User: A proline sits where a loop runs into a helix on my target, an HTH cro/C1-type domain-containing protein from Desulfosporosinus. How does the starting antibody Fv meet it?

Target: MSIGRIISMNIKFFRKSKRLTQEMLAEKVEVSSVYISYIERGSKVPSLELLERISNALGVNPALLLFQENDPKDLEIKKLVGTVSGLEKSTIQFINEMVIAFLNFKDPTHS

Starting Fv: VH: QVQLQESGPGLVAPSQSLSITCTVSGFSLTSYGVNWVRQPPGKGLEWLGMITSSGSTYYNSALKSRLSISKDNSKSQVFLKMNSLHTDDTARYYCARNVFLVMDYWGQGTTVTVSS VL: DIVLTQSPASLSASVGETVTITCRASGNIGEGLAWYQQKQGKSPQLLVYYADYLEDGVPSRFSGSGSGTQYSLKINSLQPDDFGSYYCQHFSTVPYTFGGGTKLEIK

Modelled complex:
């Protein structure tokens, strides 16, 4: 699978995870919605500069747009990133504290 | 060229165990996982489980208590074991390479008949 | 577990026709769906992954679509080589499951 196809699939994944339409993403990165559609279908490959703007608009590190899941757990982690990446820092911190509290309750032998 | 080949016992008695070996070539088991899928005669496909490149295993919920998947990276082999066989376990058994959580290359399959 | 309901179970069509096979999921699978073709006596072959991405070497007359719980495989301008069985499979969560299959016969 080409790097261009990986990028297309990840842009679509994180855009949908943030509940953005193609039009909303296009507005954020200052391109046409048709061009976003071409990128997500794999008929156009974004420049590195546009890829960076897209990653910023999606609230994810550009490296995640190159990520390829090979383990079912990787997909679940990618879903979690998509869910939380657009939230405020304080909200993410609170969610992390809840996760830690849950893990301590479930396995109290791990500090 | 990517290839997978299943090798199994052919005929097995009920209540016994099934062991099938998937031998792979053209790729490394440290880079790609492998799925197991079966197909009873004249019926559809049923996912059995997988082993990832790192060695994590995942199983069909209904069969989990009877299944074990393991591998030997240095021999390029993946192993399926199924205990407590029933005649309903008669099927063609496939191994398939995992890529992006889908199955891009399949072996030709091996038929296992469970009969007394 | 996610159940995939494929329809129709069987279908006859003539060369040159366009056919559509559907796959309905019991829960949202987030486009984590693949389509496989199995010709009689052969192993399955990947056609489509992530609902609408075509595997390399698959003719462009095949296309996948859908989102949420509803997915389709469309075959334009049916060829004699296209008959066989078609299966959808989800990979959105473990365990993976297949649809019941669609047998496509040429009239």
């Amino acid at each position: 699978m080409s790097i261009g196809r990986i990028i297309s699939m990840n842009i679509k994944f994180f855009r949908k995870s943030k509940r953005l339409t193609q039009e909303m993403l296009a507005e954020k990165v200052e391109v046409s919605s048709v061009y976003i559609s071409y990128i997500e279908r794999g008929s156009k490959v974004p420049s590195l500069e546009l890829l960076e703007r897209i990653s910023n608009a999606l609230g994810v590190n550009p490296a995640l747009l190159l990520f390829q899941e090979n383990d079912p757990k990787d997909l679940e982690i990618k879903k979690l990133v998509g869910t939380v990446s657009g939230l405020e820092k304080s909200t993410i911190q609170f969610i992390n504290e809840m996760v830690i509290a849950f893990l301590n309750f479930k396995d109290p032998t791990h500090s | 060229q990517v290839q997978l080949q299943e090798s199994g016992p052919g005929l097995v008695a009920p209540s016994q165990s099934l062991s099938i070996t998937c031998t792979v070539s053209g790729f490394s088991l440290t880079s790609y996982g492998v799925n197991w899928v079966r197909q009873p005669p004249g019926k559809g496909l049923e996912w059995l489980g997988m082993i990832t490149s790192s060695g994590s295993t995942y199983y069909n919920s209904a069969l989990k208590s009877r299944l074990s998947i393991s591998k030997d990276n240095s021999k390029s082999q993946v192993f399926l074991k199924m205990n407590s066989l029933h005649t309903d376990d008669t099927a063609r058994y496939y191994c398939a390479r995992n890529v992006f959580l889908v199955m891009d290359y399949w072996g030709q399959g091996t038929t296992v008949t469970v009969s007394s | 577990d996610i159940v995939l309901t494929q329809s129709p179970a069987s279908l006859s069509a003539s060369v040159g026709e366009t056919v559509t096979i559907t796959c309905r999921a019991s829960g949202n699978i987030g486009e984590g769906l693949a389509w496989y073709q199995q010709k009689q006596g052969k192993s399955p072959q990947l056609l489509v992954y992530y609902a609408d991405y075509l595997e390399d070497g698959v003719p462009s007359r095949f296309s996948g679509s859908g989102s949420g719980t509803q997915y389709s495989l469309k075959i334009n301008s049916l060829q004699p080589d296209d008959f066989g069985s078609y299966y959808c499979q989800h990979f959105s969560t473990v365990p993976y499951t297949f649809g019941g299959g669609t047998k496509l016969e040429i009239k």

Reply: That proline, Pro72, lies against H:Met50, H:Tyr58, H:Leu101 and L:Val94. The heavy chain also covers the loop from Gln68 to Asp71, while the light chain reaches Arg5, Met9, Lys12 and Lys16. H: and L: mark the antibody chains, each numbered sequentially, and residues without a prefix are the target's. All structures and outcomes here come from comparing computed models, not from measurement.

User: What happens in the first trial, H:F100N/L:Y96W?

Reply: It is a predicted gain and becomes the current lead. H:Phe100 in CDR-H3 lay against Met1, Ile6 and Gln68. Asparagine keeps only Met1 of these, but hydrogen bonds to the backbone of Glu69. In CDR-L3, tryptophan rests against Pro72, which tyrosine only grazed. A polar group suits exposed backbone and a broad ring suits proline, so either substitution could be responsible.

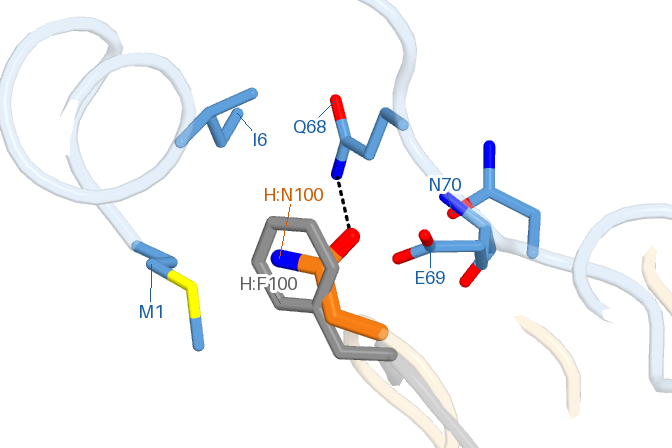
H:F100N near Met1, Ile6, Gln68 and Glu69, with the old side chain gray, the new one orange and target residues blue. Only one of the repeated predictions is pictured each time, with dashes for its possible hydrogen bonds; a bond that most other predictions lack is treated as absent in the text.

User: What about H:T52Y in CDR-H2?

Reply: The model predicts a large loss. Threonine touches Asp71, and tyrosine reaches Asn70 as well, but H:Asn100 loses its bond to Glu69 and L:Tyr53 leaves Ser8 and Lys12. The bulky ring may shift how the whole Fv sits.

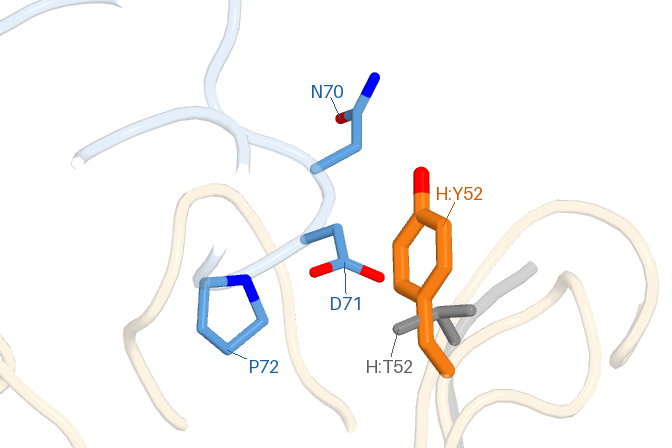
H:T52Y beside Asn70, Asp71 and Pro72.

User: And next door, H:S53T?

Reply: The prediction is essentially unchanged, so the current lead stays. Neither serine nor threonine makes lasting contact with the target, which probably leaves the extra methyl group with little to do.

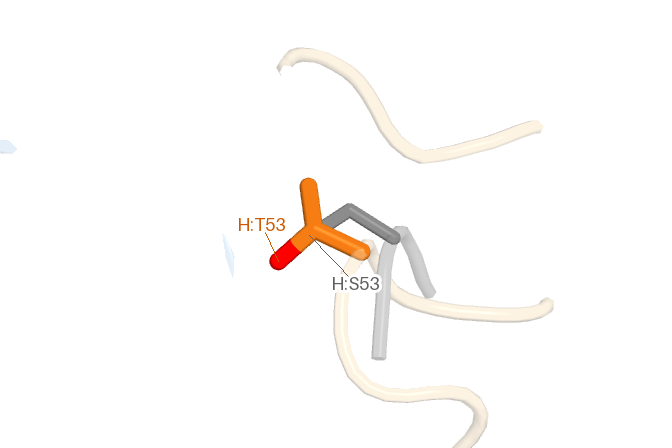
H:S53T, with no target residue near enough to draw.

User: How does L:Y49L fare?

Reply: It is less likely to bind, by the model. This framework tyrosine lies against Met1 and Met9 and hydrogen bonds to Arg5. Leucine keeps both methionines but has no hydroxyl for that bond, and the H:Asn100 bond to Glu69 also goes. Hydrophobic contact alone seems insufficient here.

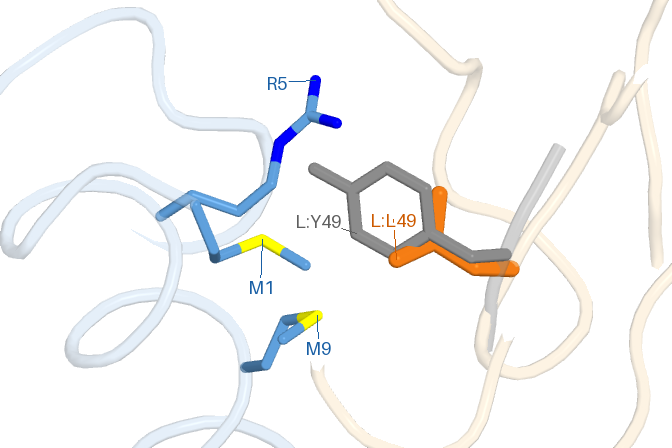
L:Y49L with Met1, Arg5 and Met9.

User: What does H:Y58N/H:L101R do?

Reply: It brings a large predicted loss. Asparagine at H:58 keeps Pro72 but gives up tyrosine's hydrogen bond and contact with Asp71. Arginine at H:101 forms a salt bridge and a backbone bond with Glu69, yet leaves Asp71 and Pro72. The new charge pair apparently cannot make up for the thinner cover there, though the two substitutions cannot be judged separately.

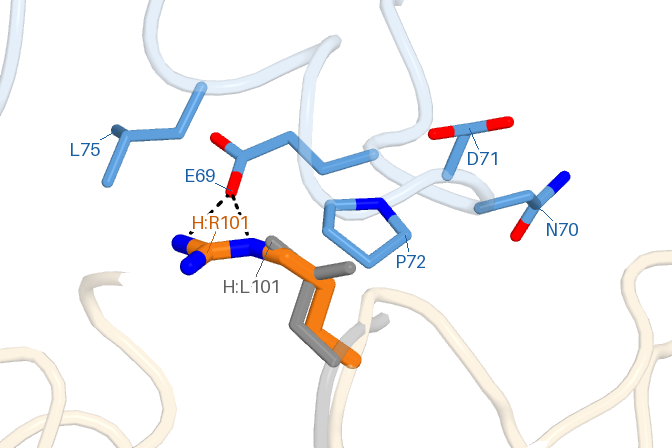
H:L101R beside the Glu69 to Pro72 stretch and Leu75.

User: How about H:T52H/L:D56Y?

Reply: By the model, this pair is much less likely to bind. Histidine still touches Asp71, but as with tyrosine at H:52, the H:Asn100 bond to the Glu69 backbone disappears. In CDR-L2, L:Asp56 has a salt bridge with Arg5 in the current lead, whereas tyrosine finds no stable partner. Crowding, the missing charge or both could explain it.

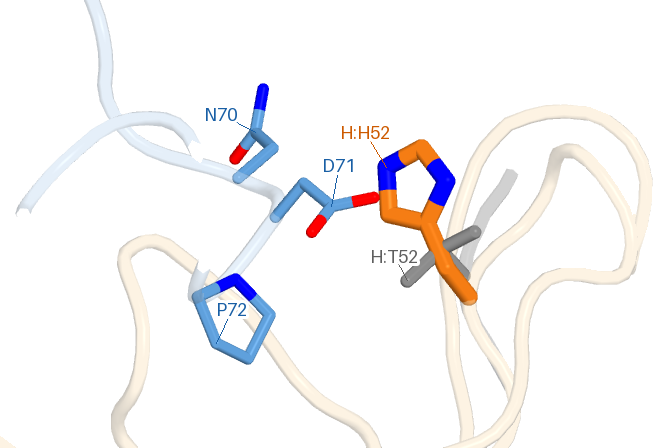
H:T52H next to Asn70, Asp71 and Pro72.

User: What follows from L:Y53M?

Reply: There is no appreciable predicted change, and tyrosine stays. It spreads over Ser8, Met9, Lys12, Glu40 and Arg41, bonding to the backbones of Ser8 and Glu40. Methionine drops those bonds but lies along Arg5, Ser8, Met9 and Arg41, while L:Glu31 and L:Tyr50 pick up Lys12. Covering this surface may matter more than the bonds do.

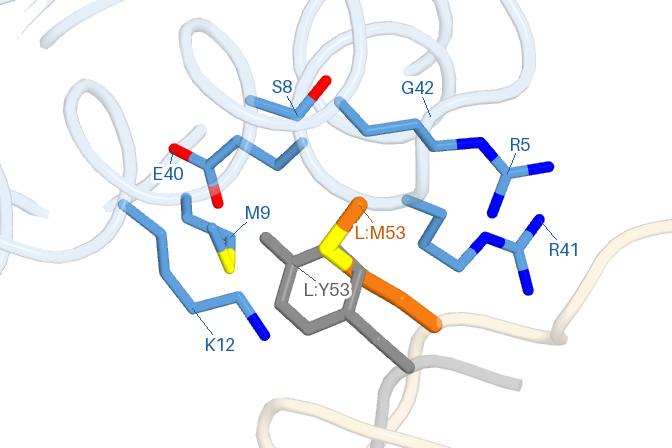
L:Y53M among Arg5, Ser8, Met9, Lys12, Glu40 and Arg41.

User: And L:Y50D, in the same loop?

Reply: That one is a predicted loss. Aspartate still touches Met9 but lacks tyrosine's hydrogen bond to Glu69, and a new salt bridge from L:Glu31 to Lys12 does not rescue it. That bond also vanished with L:Y53M at no apparent cost, so the likelier trouble is trading a ring for a negative charge near Met9 and Glu69.

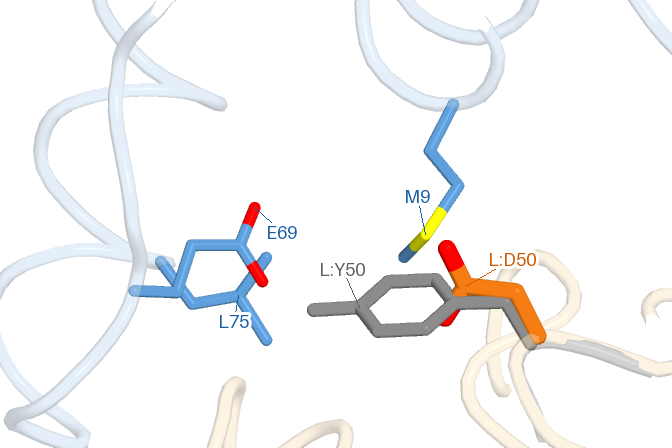
L:Y50D with Met9, Glu69 and Leu75.

User: What if we take H:N100M/L:W96Y?

Reply: The model sees it as about level, so the current lead is kept. Methionine replaces asparagine's bond to Glu69 with contact across Met1, Gln68 and Glu69, plus a backbone bond to Asn70. The restored tyrosine only skims Pro72. Better contact at one position may offset poorer contact at the other.

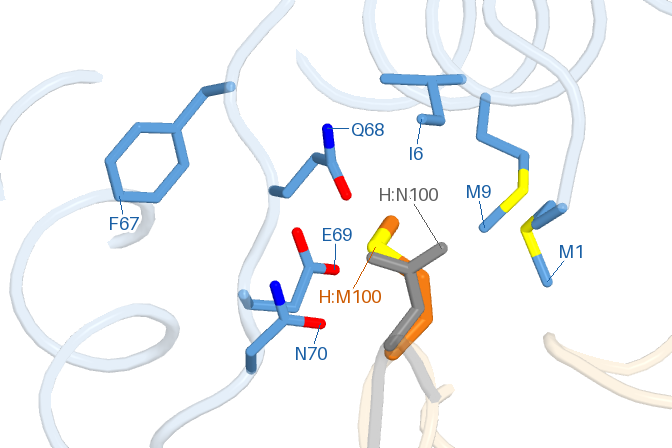
H:N100M near Met1, Gln68, Glu69 and Asn70.

User: How does the isomer swap H:L101I come out?

Reply: As a predicted loss. Leucine spans Glu69, Asp71, Pro72 and Leu75. Isoleucine keeps Glu69 and Leu75 and adds a backbone bond to Glu69, but lets go of Asp71 and Pro72, just as arginine did. It branches closer to the backbone, so shape is the likely problem.

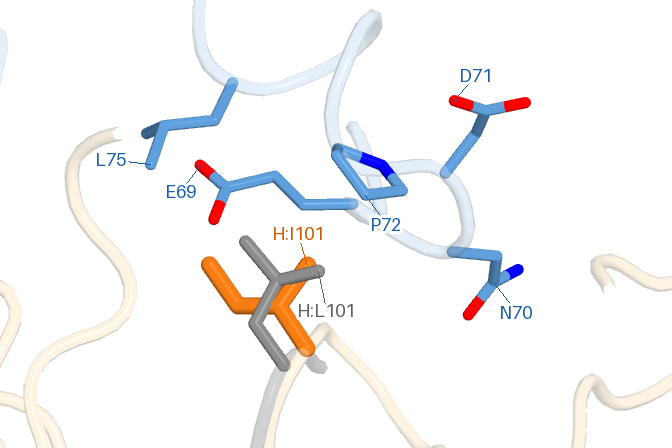
H:L101I beside Glu69, Asp71, Pro72 and Leu75.

User: What about L:G32F in CDR-L1?

Reply: It is more likely to bind, by the model, and becomes the current lead. Glycine made no consistent contact, whereas phenylalanine settles against Phe13, Leu75 and Lys79. Its neighbor L:Glu31 gains a salt bridge to Lys12 while losing some contact with Lys16. The ring probably fills a vacant hydrophobic patch, to which lysine's carbon chain can contribute.

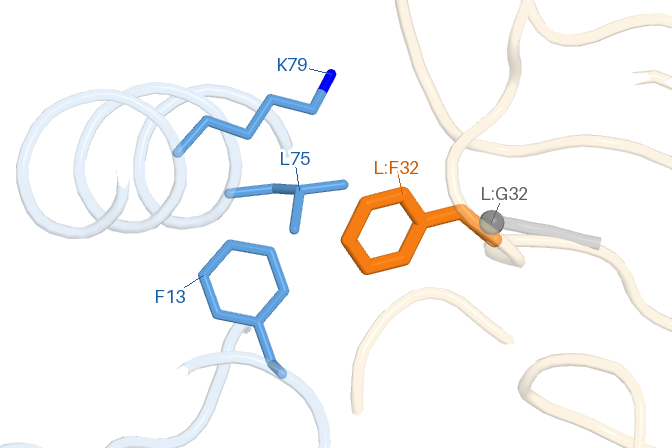
L:G32F with Phe13, Leu75 and Lys79.

User: What comes of H:Y58R/H:V99T/H:N100S/L:V94L?

Reply: The predicted result is a draw, and none is carried forward. Arginine at H:58 exchanges tyrosine's hydrogen bond for a salt bridge with Asp71 and still touches Pro72. Serine at H:100 keeps Met1 and bonds to Gln68 instead of Glu69. H:99 remains peripheral, and leucine at L:94 meets Pro72 as valine did. Each seems to preserve its predecessor's role, though opposing effects could be hidden.

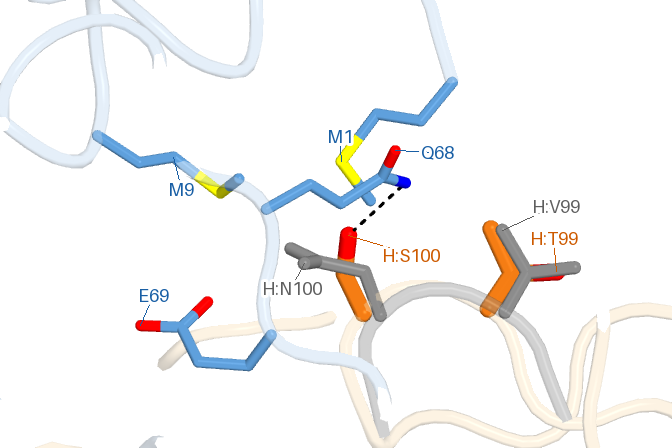
H:N100S and H:V99T near Met1, Met9, Gln68 and Glu69.

User: And L:Y49E/L:Y50I?

Reply: A large loss is predicted. Glutamate forms a salt bridge with Arg5 but abandons Met1 and Met9. Isoleucine keeps Met9 without bonding to Glu69, and L:Tyr53 slips off Met9 toward Arg41 and Gly42. Together with the single substitutions at these positions, this suggests that the methionine patch favors aromatic rings.

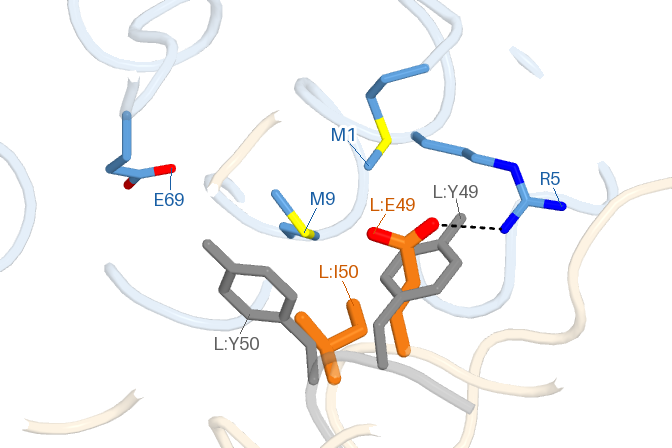
L:Y49E and L:Y50I with Met1, Arg5, Met9 and Glu69.

User: How does H:L101N/L:Y53S do?

Reply: The model makes it far less likely to bind. Asparagine hydrogen bonds to Glu69 but gives up leucine's contacts with Asp71, Pro72 and Leu75. Serine keeps the bond to the Glu40 backbone and touches Arg41, but leaves Met9. Both sacrifice nonpolar surface, a plausible cause, although their shares are unknown.

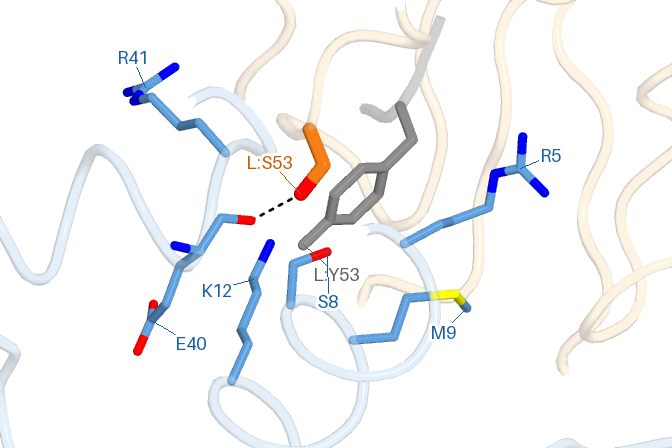
L:Y53S near Ser8, Met9, Glu40 and Arg41.

User: What about H:T52V/H:Y58E/H:L101F/L:Y53F?

Reply: This set gives a large predicted loss. Valine keeps Asp71, phenylalanine at H:101 retains leucine's partners, and phenylalanine at L:53 covers a broad surface without the bond to Glu40. Glutamate at H:58 loses Asp71 and hardly reaches Pro72. Repulsion from Asp71 is a reasonable suspect, since arginine there was part of a neutral trial, but nothing isolates it.

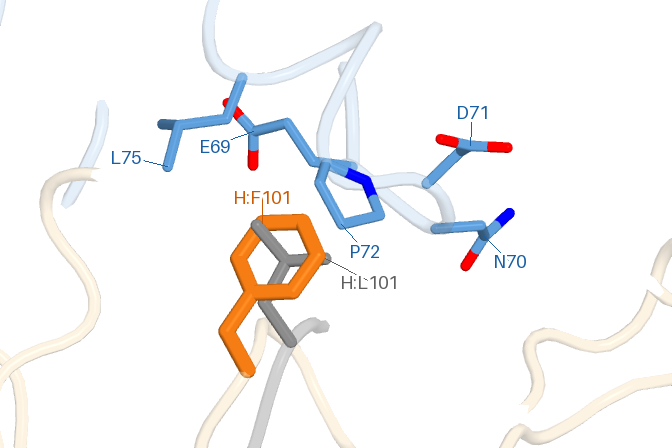
H:L101F beside the Glu69 to Pro72 stretch and Leu75.

User: And H:Y32N/H:S54G/L:F91Y/L:V94T?

Reply: It yields a predicted gain and becomes the current lead. H:32 stays clear of the target, glycine at H:54 drops a faint contact with Asp71, L:91 still only brushes Leu75, and threonine at L:94 keeps Pro72. Elsewhere, H:Asn100 adds a bond to Glu69 and L:Tyr50 meets Lys12, while the bonds from H:Asn98 to Asn70 and L:Tyr50 to Glu69 go. These contacts do not clearly explain the gain.

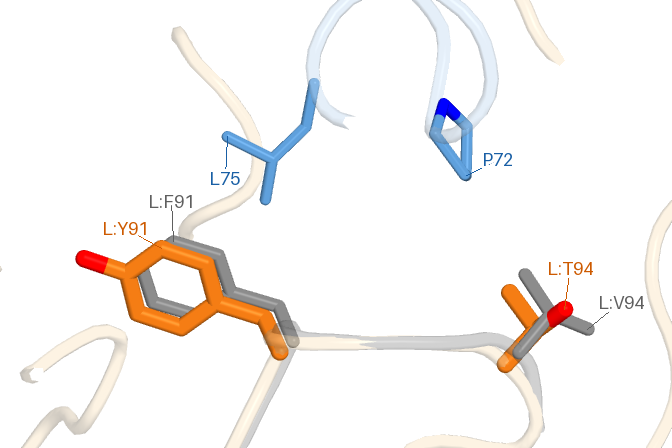
L:V94T and L:F91Y with Pro72 and Leu75.

User: Which design comes out best overall?

Reply: The current lead, carrying H:Y32N/H:S54G/H:F100N and L:G32F/L:F91Y/L:V94T/L:Y96W. It shows a large predicted gain over the start, and its interface is modelled with confidence.

Final Fv: VH: QVQLQESGPGLVAPSQSLSITCTVSGFSLTSNGVNWVRQPPGKGLEWLGMITSGGSTYYNSALKSRLSISKDNSKSQVFLKMNSLHTDDTARYYCARNVNLVMDYWGQGTTVTVSS VL: DIVLTQSPASLSASVGETVTITCRASGNIGEFLAWYQQKQGKSPQLLVYYADYLEDGVPSRFSGSGSGTQYSLKINSLQPDDFGSYYCQHYSTTPWTFGGGTKLEIK

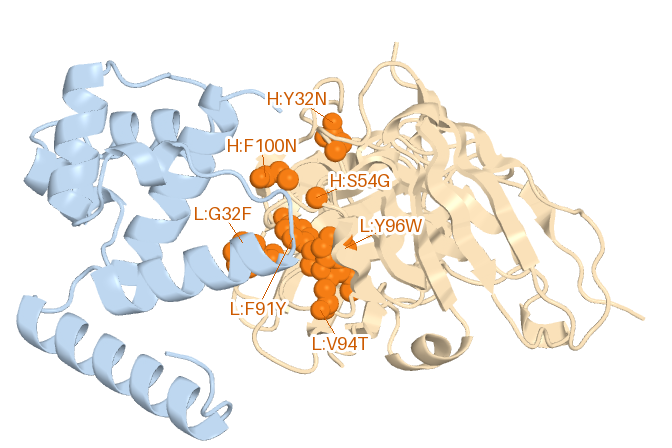
The final complex, with the target pale blue, the binder pale orange and side chains that differ from the start as orange spheres.

User: So what does this target want from a binder?

Reply: The predictions favor close cover around Pro72, with leucine at H:101 joined by H:Met50, H:Tyr58, L:Thr94 and L:Trp96. H:58 seems to need a long side chain that can bond with Asp71, while H:52 does best small. Asparagine at H:100 suits Glu69, although methionine and serine are tolerated in combinations.

On the light chain, they favor phenylalanine at L:32 against Phe13, Leu75 and Lys79, tyrosines at L:49 and L:50 over Met9, and a large side chain such as tyrosine or methionine at L:53. Around these, L:Glu31, L:Asp52 and L:Asp56 pair with Lys16, Lys12 and Arg5.

They disfavor rings at H:52, negative charge close to Glu69 or Asp71, and substitutions that pull H:101 off Pro72. In these models, a new salt bridge or hydrogen bond does not make up for uncovering the proline or the methionines.